The starting design was an 87-residue minibinder against a DUF1330 domain-containing protein from a Rhodospirillaceae bacterium. All structures and binding effects described here were computed, and none has been tested by experiment.

Target sequence: MAVPSPPAAPVTRATRFGVMALSLPLLRWTSVGGSARKFRYGSPAEGHCMPAYLVTSVEVFDLPTFKAEYSSRGSAAVAQYGGRFLVEGGKPEPIEGDWLPKRMAIVEFESAKAARRFYDSPEYREARRHRRDIADFNMILVEPPDG

Starting design: MLTEEEKLEILDEIDEEKQKLIRQIKEGTITLEEIEEKLEELAKKYPNPPIEELREAEKELEEKGESPSAILRRGFRIIFRFIRKLR

Predicted starting complex, target first:
Amino acid sequence: MAVPSPPAAPVTRATRFGVMALSLPLLRWTSVGGSARKFRYGSPAEGHCMPAYLVTSVEVFDLPTFKAEYSSRGSAAVAQYGGRFLVEGGKPEPIEGDWLPKRMAIVEFESAKAARRFYDSPEYREARRHRRDIADFNMILVEPPDG
Amino acid sequence: MLTEEEKLEILDEIDEEKQKLIRQIKEGTITLEEIEEKLEELAKKYPNPPIEELREAEKELEEKGESPSAILRRGFRIIFRFIRKLR
């Protein structure tokens, strides 16, 4: 089943030497087709939801308290609301660029709605109270593209 | 005298204000001076606010060339600790 393909992102040309991320003018990205890769897929059926991911970077300023008071509460809330850790507390290795987060977590939920229910839940609100003065969180919700 | 539930509600509201200010930094609609003023305004709503601690932290981070976001986040950590310890 094919959803209409999104238009290929134009990677053109001619600006002198691209300067923004993705703004390099001479690059032609062989996005979906460069590897001879072609595909499209079906639309969601009734009740079908795309999985969603909470991607978190954390800087911890008091690791003993964070482990003692936040980690188990946070993990329990994740489990209670159907989340699954794909990465928990991993230390990222920079591969390209200058982004260098300290600790990472990636949690998969069955849908964006489920991820938001977790975040706004009483259980996670309680967990959050134990970390807000001892850690800096940056958390985003990411969904795979539909189709 | 604040109950623990009342403190938690206050802290949740302050956390929402923090997120709003972070968005304003990303949008370029707030200056560092305004961030520092808002931190003091929030703290002064309660008795014995940690004004000197806030100013010392702001000065230290500015001298190190830290970003407005880093300064805001440190200020909110000071305020969260202060509120949590209120009687």

The binder met the target with two helices. On helix 1, Leu8 lay against target Arg129, and Leu11 made a backbone hydrogen bond to target Arg132. Binder Asp12 formed salt bridges with both arginines, and Asp15 with target Arg128 and Arg132.

On helix 4, Arg73 rested on target Asp136 and hydrogen-bonded to Asn138 and the backbone of Phe137. Binder Arg77 touched target Phe61 and Asp133 and paired with Asp136. Binder Phe80 covered target Arg132 and Asp133, while binder Arg84 formed a salt bridge with that same aspartate.

## Round 1: Asp12

Changing binder aspartate 12 to threonine gave a design predicted to bind worse. The aspartate had bridged target Arg129 and Arg132, whereas the variant could not be placed reliably on the target. Threonine is neutral and branches close to the backbone, so it may have cost both charge pairing and helix stability.

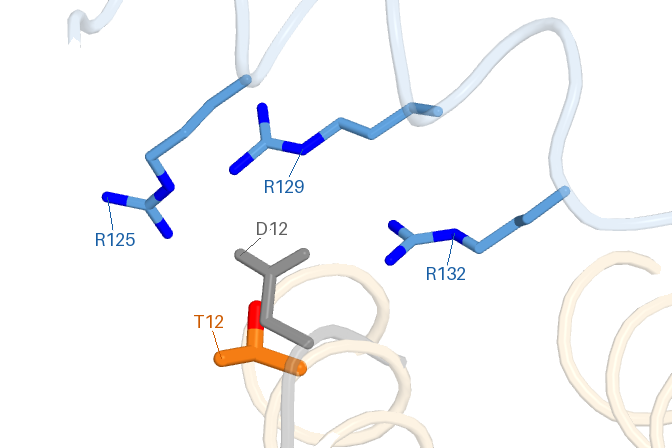
Aspartate 12 (gray) to threonine (orange), with the variant laid onto the parent's pose and target Arg125, Arg129 and Arg132 in blue. The close-ups each come from a single predicted structure, whose polar contacts are dashed; a bond that most other predictions lack is treated as absent in the text.

## Round 2: Asp12

With aspartate 12 changed to asparagine, the binder was predicted to bind far worse. Again no trustworthy complex emerged. Asparagine has nearly the shape of aspartate without the charge, which suggested that the two target arginines needed an acidic partner here.

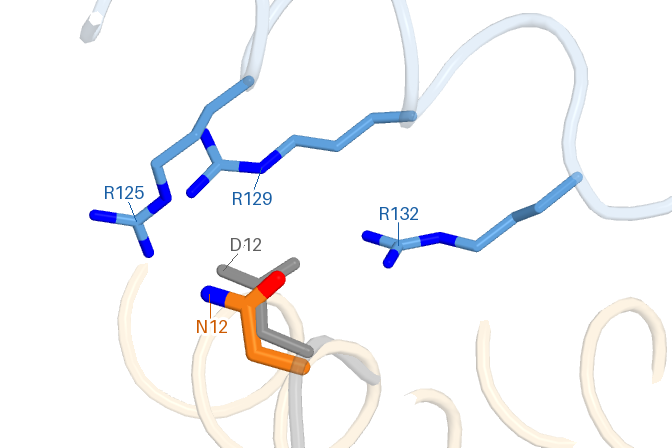
Aspartate 12 to asparagine, overlaid on the parent's pose beside target Arg125, Arg129 and Arg132.

## Round 3: Gly65

The change of binder glycine 65 to valine worsened predicted binding. This loop residue had no lasting contact with the target, and the variant's placement was uncertain, so contacts did not explain the result. The loop may have needed a backbone shape that glycine adopts more easily than valine.

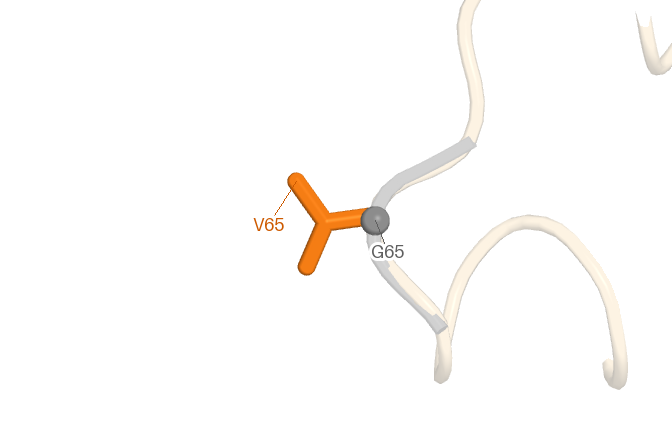
Glycine 65 to valine, overlaid on the parent's pose, with no target residue near enough to draw.

## Round 4: Leu11

After leucine 11 was changed to serine, the binder was predicted to bind far better, and this variant became the parent sequence. Serine kept the backbone hydrogen bond to target Arg132 and added another hydrogen bond to that residue. A small hydroxyl group probably suited the charged arginine better than a bulky hydrocarbon did. Elsewhere, binder Arg77 settled against target Asp136, while binder Arg73 lost its bond to the backbone of target Phe137.

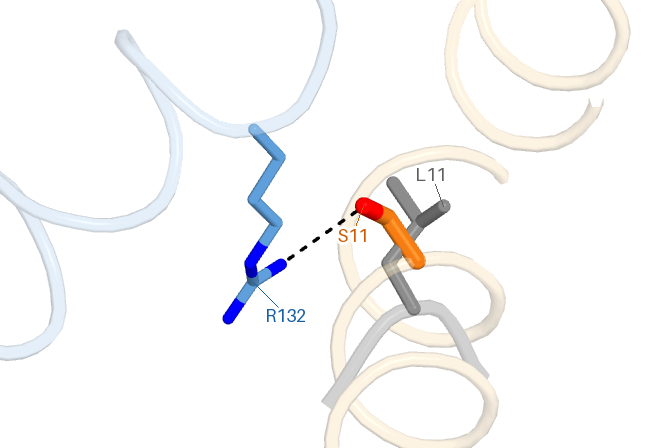
Leucine 11 to serine, beside target Arg132.

## Round 5: Arg77

Changing binder arginine 77 to asparagine made predicted binding much worse. Arginine had lain across target Phe61, Asp133 and Asp136, forming a salt bridge with the last. Asparagine touched only Phe61, and the binder shifted, with its Arg84 now pressed against target Asp133. The short, polar side chain probably covered too little of this surface.

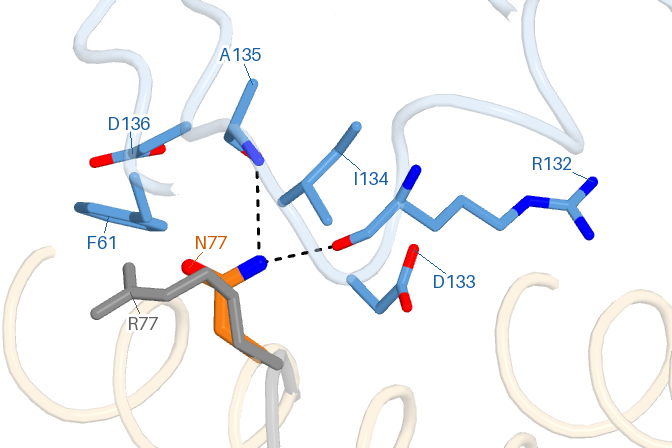
Arginine 77 to asparagine, with target Phe61 and Arg132 through Asp136.

## Round 6: Phe80

A binder with phenylalanine 80 changed to lysine was predicted to bind far worse. The ring had rested on target Arg132 and Asp133, and without it no dependable binding position was found. Lysine likely hurt by removing a broad, flat surface and bringing positive charge close to Arg132.

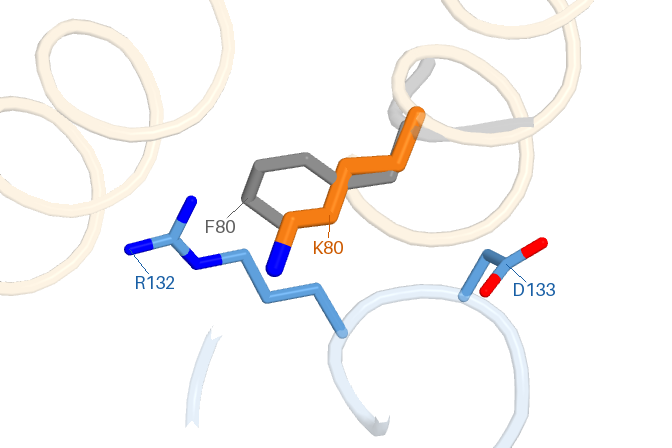
Phenylalanine 80 to lysine, overlaid on the parent's pose beside target Arg132 and Asp133.

## Round 7: Phe80

Changing phenylalanine 80 to leucine left the design predicted to bind worse. Leucine still met target Arg132 but no longer Asp133. The binder moved, and although its Arg73 regained the bond to the target Phe137 backbone, its Ser11 and Asp15 lost their hydrogen bonds and salt bridge to Arg132. Hydrophobicity alone seemed insufficient, and the ring may have helped align these polar contacts.

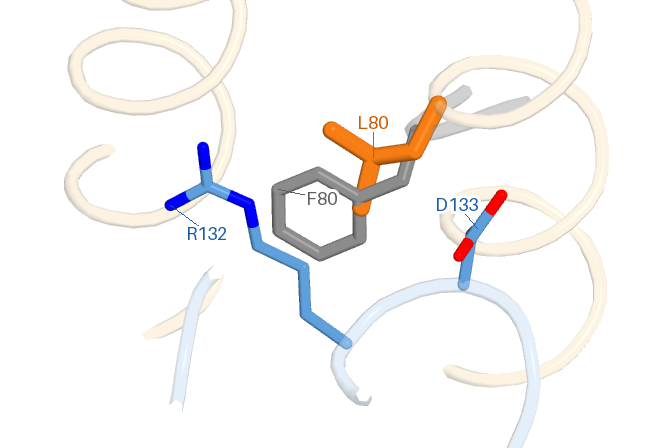
Phenylalanine 80 to leucine, with target Arg132 and Asp133.

## Round 8: Asp15

When binder aspartate 15 was changed to threonine, predicted binding fell sharply. In the parent sequence, the aspartate had leaned on target Arg132 and formed a salt bridge with it. The variant had no reliable fit, plausibly because a short, neutral side chain could not replace that pairing.

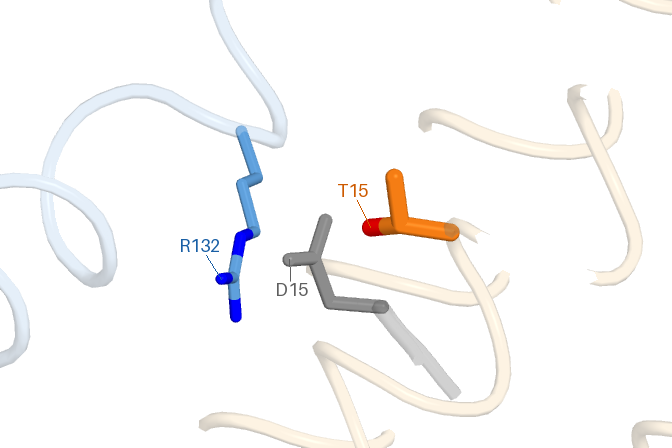
Aspartate 15 to threonine, beside target Arg132.

## Round 9: Asp15

With aspartate 15 changed to glutamate, the binder was predicted to bind better, and the change was carried forward alongside Ser11. Glutamate preserved both the close contact and the salt bridge with target Arg132, and binder Glu5 gained a salt bridge with target Arg129. The longer side chain may have offered the same charge in a more comfortable geometry, and glutamate also favors helices more than aspartate does.

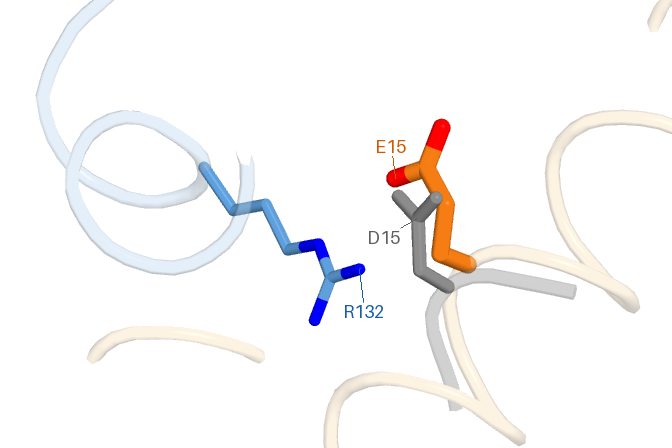
Aspartate 15 to glutamate, beside target Arg132.

## Round 10: Asp12

The change of binder aspartate 12 to serine produced a design predicted to bind far worse. The parent's aspartate had paired with target Arg129 and Arg132, but the variant's position could not be established. Like threonine and asparagine, serine can form hydrogen bonds but is uncharged, which strengthened the inference that charge mattered here.

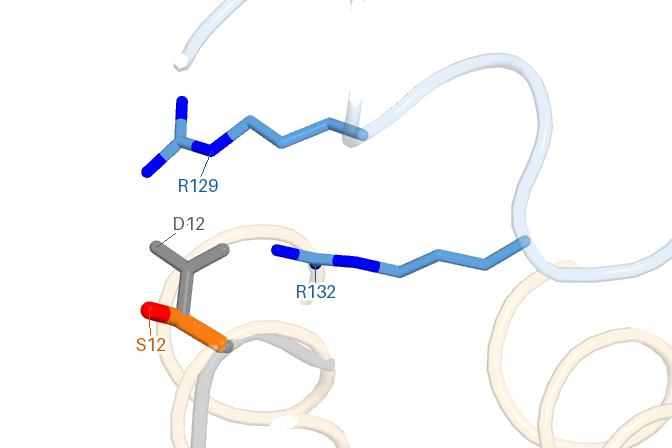
Aspartate 12 to serine, overlaid on the parent's pose beside target Arg129 and Arg132.

## Round 11: Glu15

Changing binder glutamate 15 to glutamine weakened predicted binding. Glutamine stayed against target Arg132 but lacked the salt bridge. The binder also shifted, and its Glu5 lost the pairing with target Arg129. Because the two side chains are similar in size, the missing charge was the likely cause.

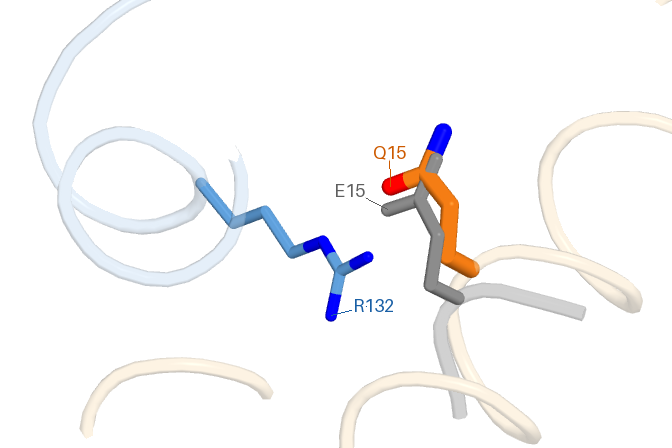
Glutamate 15 to glutamine, beside target Arg132.

## Round 12: Arg77

With arginine 77 changed to leucine, the binder was predicted to bind about as well as before, and the parent sequence was retained. Leucine kept contact with target Phe61 and Asp133 but gave up the salt bridge to Asp136. In the shifted complex, binder Asp12 nestled against target Arg129, while binder Arg73 came away from target Asp136. The salt bridge thus appeared dispensable when a nonpolar side chain lay against Phe61.

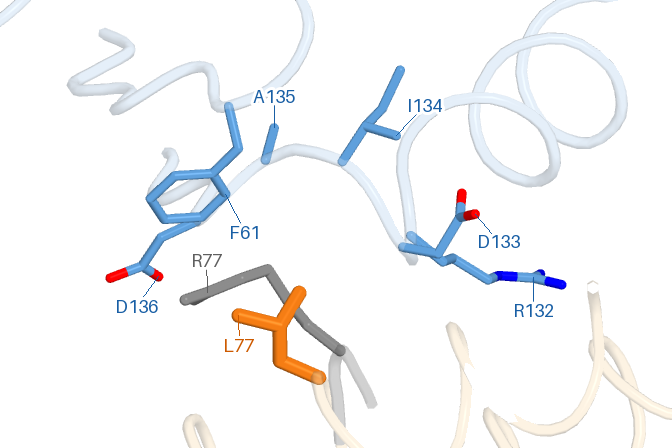
Arginine 77 to leucine, with target Phe61 and Arg132 through Asp136.

## Round 13: Arg77

A change of arginine 77 to histidine gave a binder predicted to bind worse. Histidine also touched target Phe61 and Asp133, and it traded the Asp136 salt bridge for a hydrogen bond to the Asp133 backbone. Binder Arg84 gained a salt bridge with target Glu69 and closer contact with Asp133. These contacts did not readily explain the decline. Perhaps histidine, like asparagine, lacked the aliphatic surface that leucine and the stem of arginine offered.

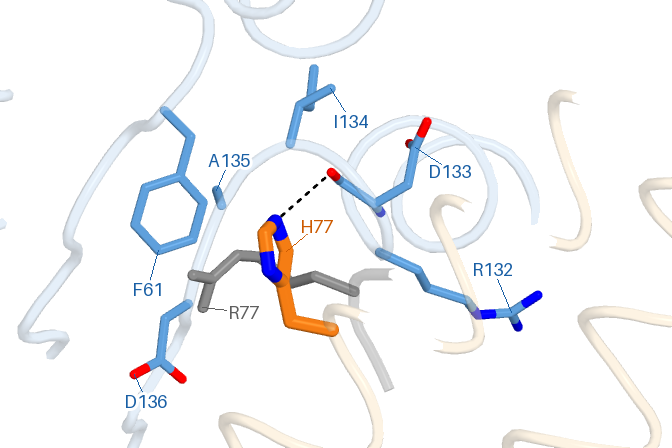
Arginine 77 to histidine, with target Phe61 and Arg132 through Asp136.

## Round 14: Ile22

Changing binder isoleucine 22 to leucine improved predicted binding, and the variant became the parent sequence. Neither residue made steady contact with the target from this helix 1 position, so the effect was presumably indirect. The binder shifted, its Arg73 regained the hydrogen bond to the target Phe137 backbone, and its Glu5 lost the salt bridge with target Arg129. Leucine may have altered how the binder's helices fitted together.

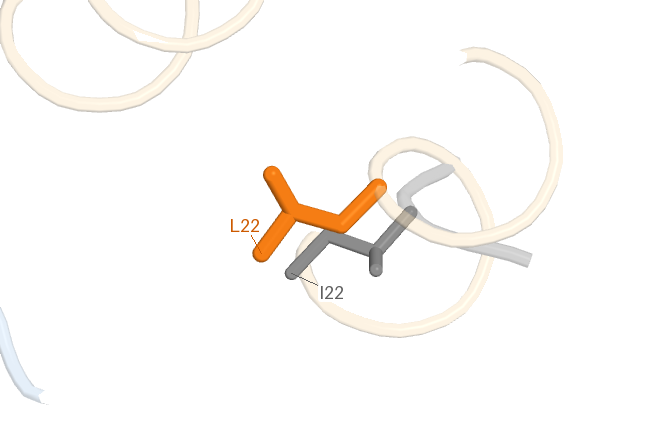
Isoleucine 22 to leucine, with no target residue near enough to draw.

## Round 15: Glu15

Once glutamate 15 was changed to arginine, the binder was predicted to bind far worse. Glutamate had lain against target Arg132 in a salt bridge, whereas the variant yielded no credible arrangement with the target. Reversing the charge probably turned attraction into repulsion.

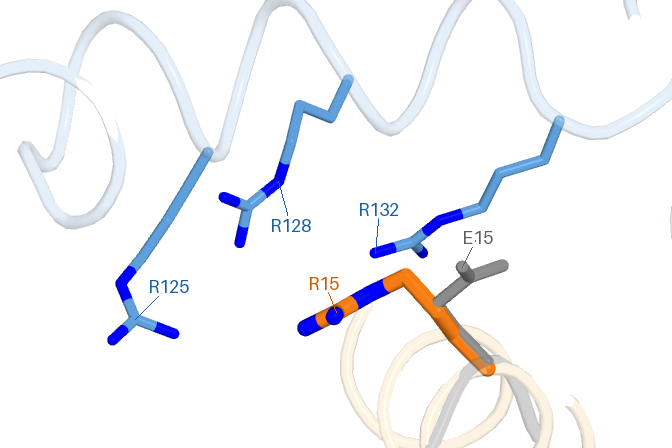
Glutamate 15 to arginine, overlaid on the parent's pose beside target Arg125, Arg128 and Arg132.

## Round 16: Glu13

The change of binder glutamate 13 to lysine left predicted binding about the same and was not kept. Neither side chain consistently touched the target. Although next in sequence to Asp12, this position probably tolerated a charge reversal because the turn of the helix pointed it away from the target's arginines.

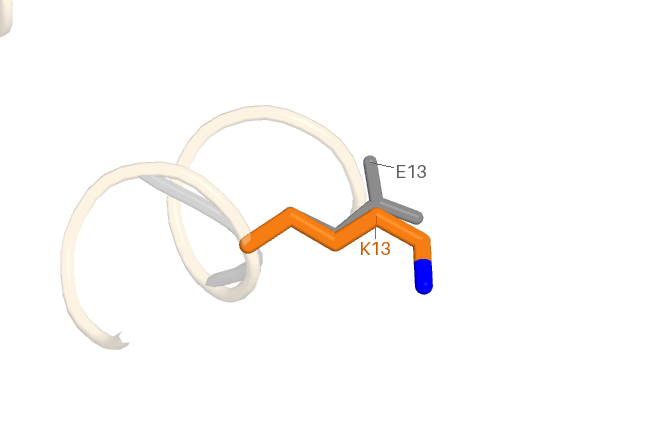
Glutamate 13 to lysine, with the parent laid onto the variant's pose and no target residue near enough to draw.

## The final design

The best design carried three changes: leucine 11 to serine, aspartate 15 to glutamate and isoleucine 22 to leucine. It was predicted to bind far better than the starting design, and its interface was modeled with confidence.

Final design: MLTEEEKLEISDEIEEEKQKLLRQIKEGTITLEEIEEKLEELAKKYPNPPIEELREAEKELEEKGESPSAILRRGFRIIFRFIRKLR

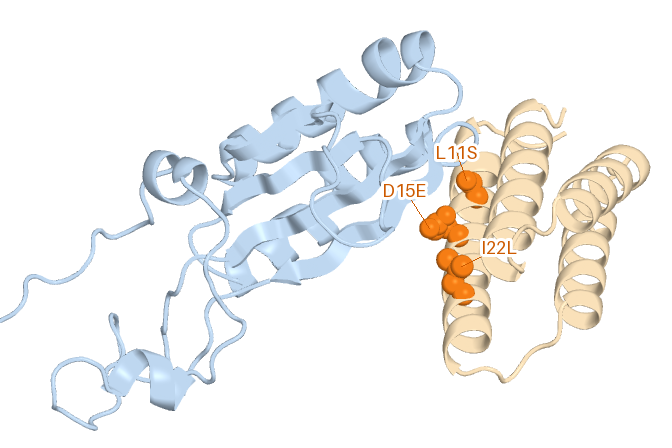
The whole final complex, with the target in pale blue, the binder in pale orange and the changed side chains as orange spheres.

The predictions favored a binder that surrounded target Arg129 and Arg132 with acidic and polar groups from helix 1: aspartate at 12, glutamate in preference to aspartate at 15, and serine over leucine at 11. On helix 4, they favored phenylalanine at 80 against target Arg132 and Asp133, and arginine or leucine at 77 against target Phe61 and Asp133. Binder Leu8, Arg73 and Arg84 completed the interface but were never varied. Away from the contact surface, leucine was preferred to isoleucine at 22.

The choices to avoid, according to these predictions, were neutral side chains at 12 or 15, positive charge at 15, lysine or leucine in place of the ring at 80, asparagine or histidine at 77, and valine in place of the loop glycine at 65.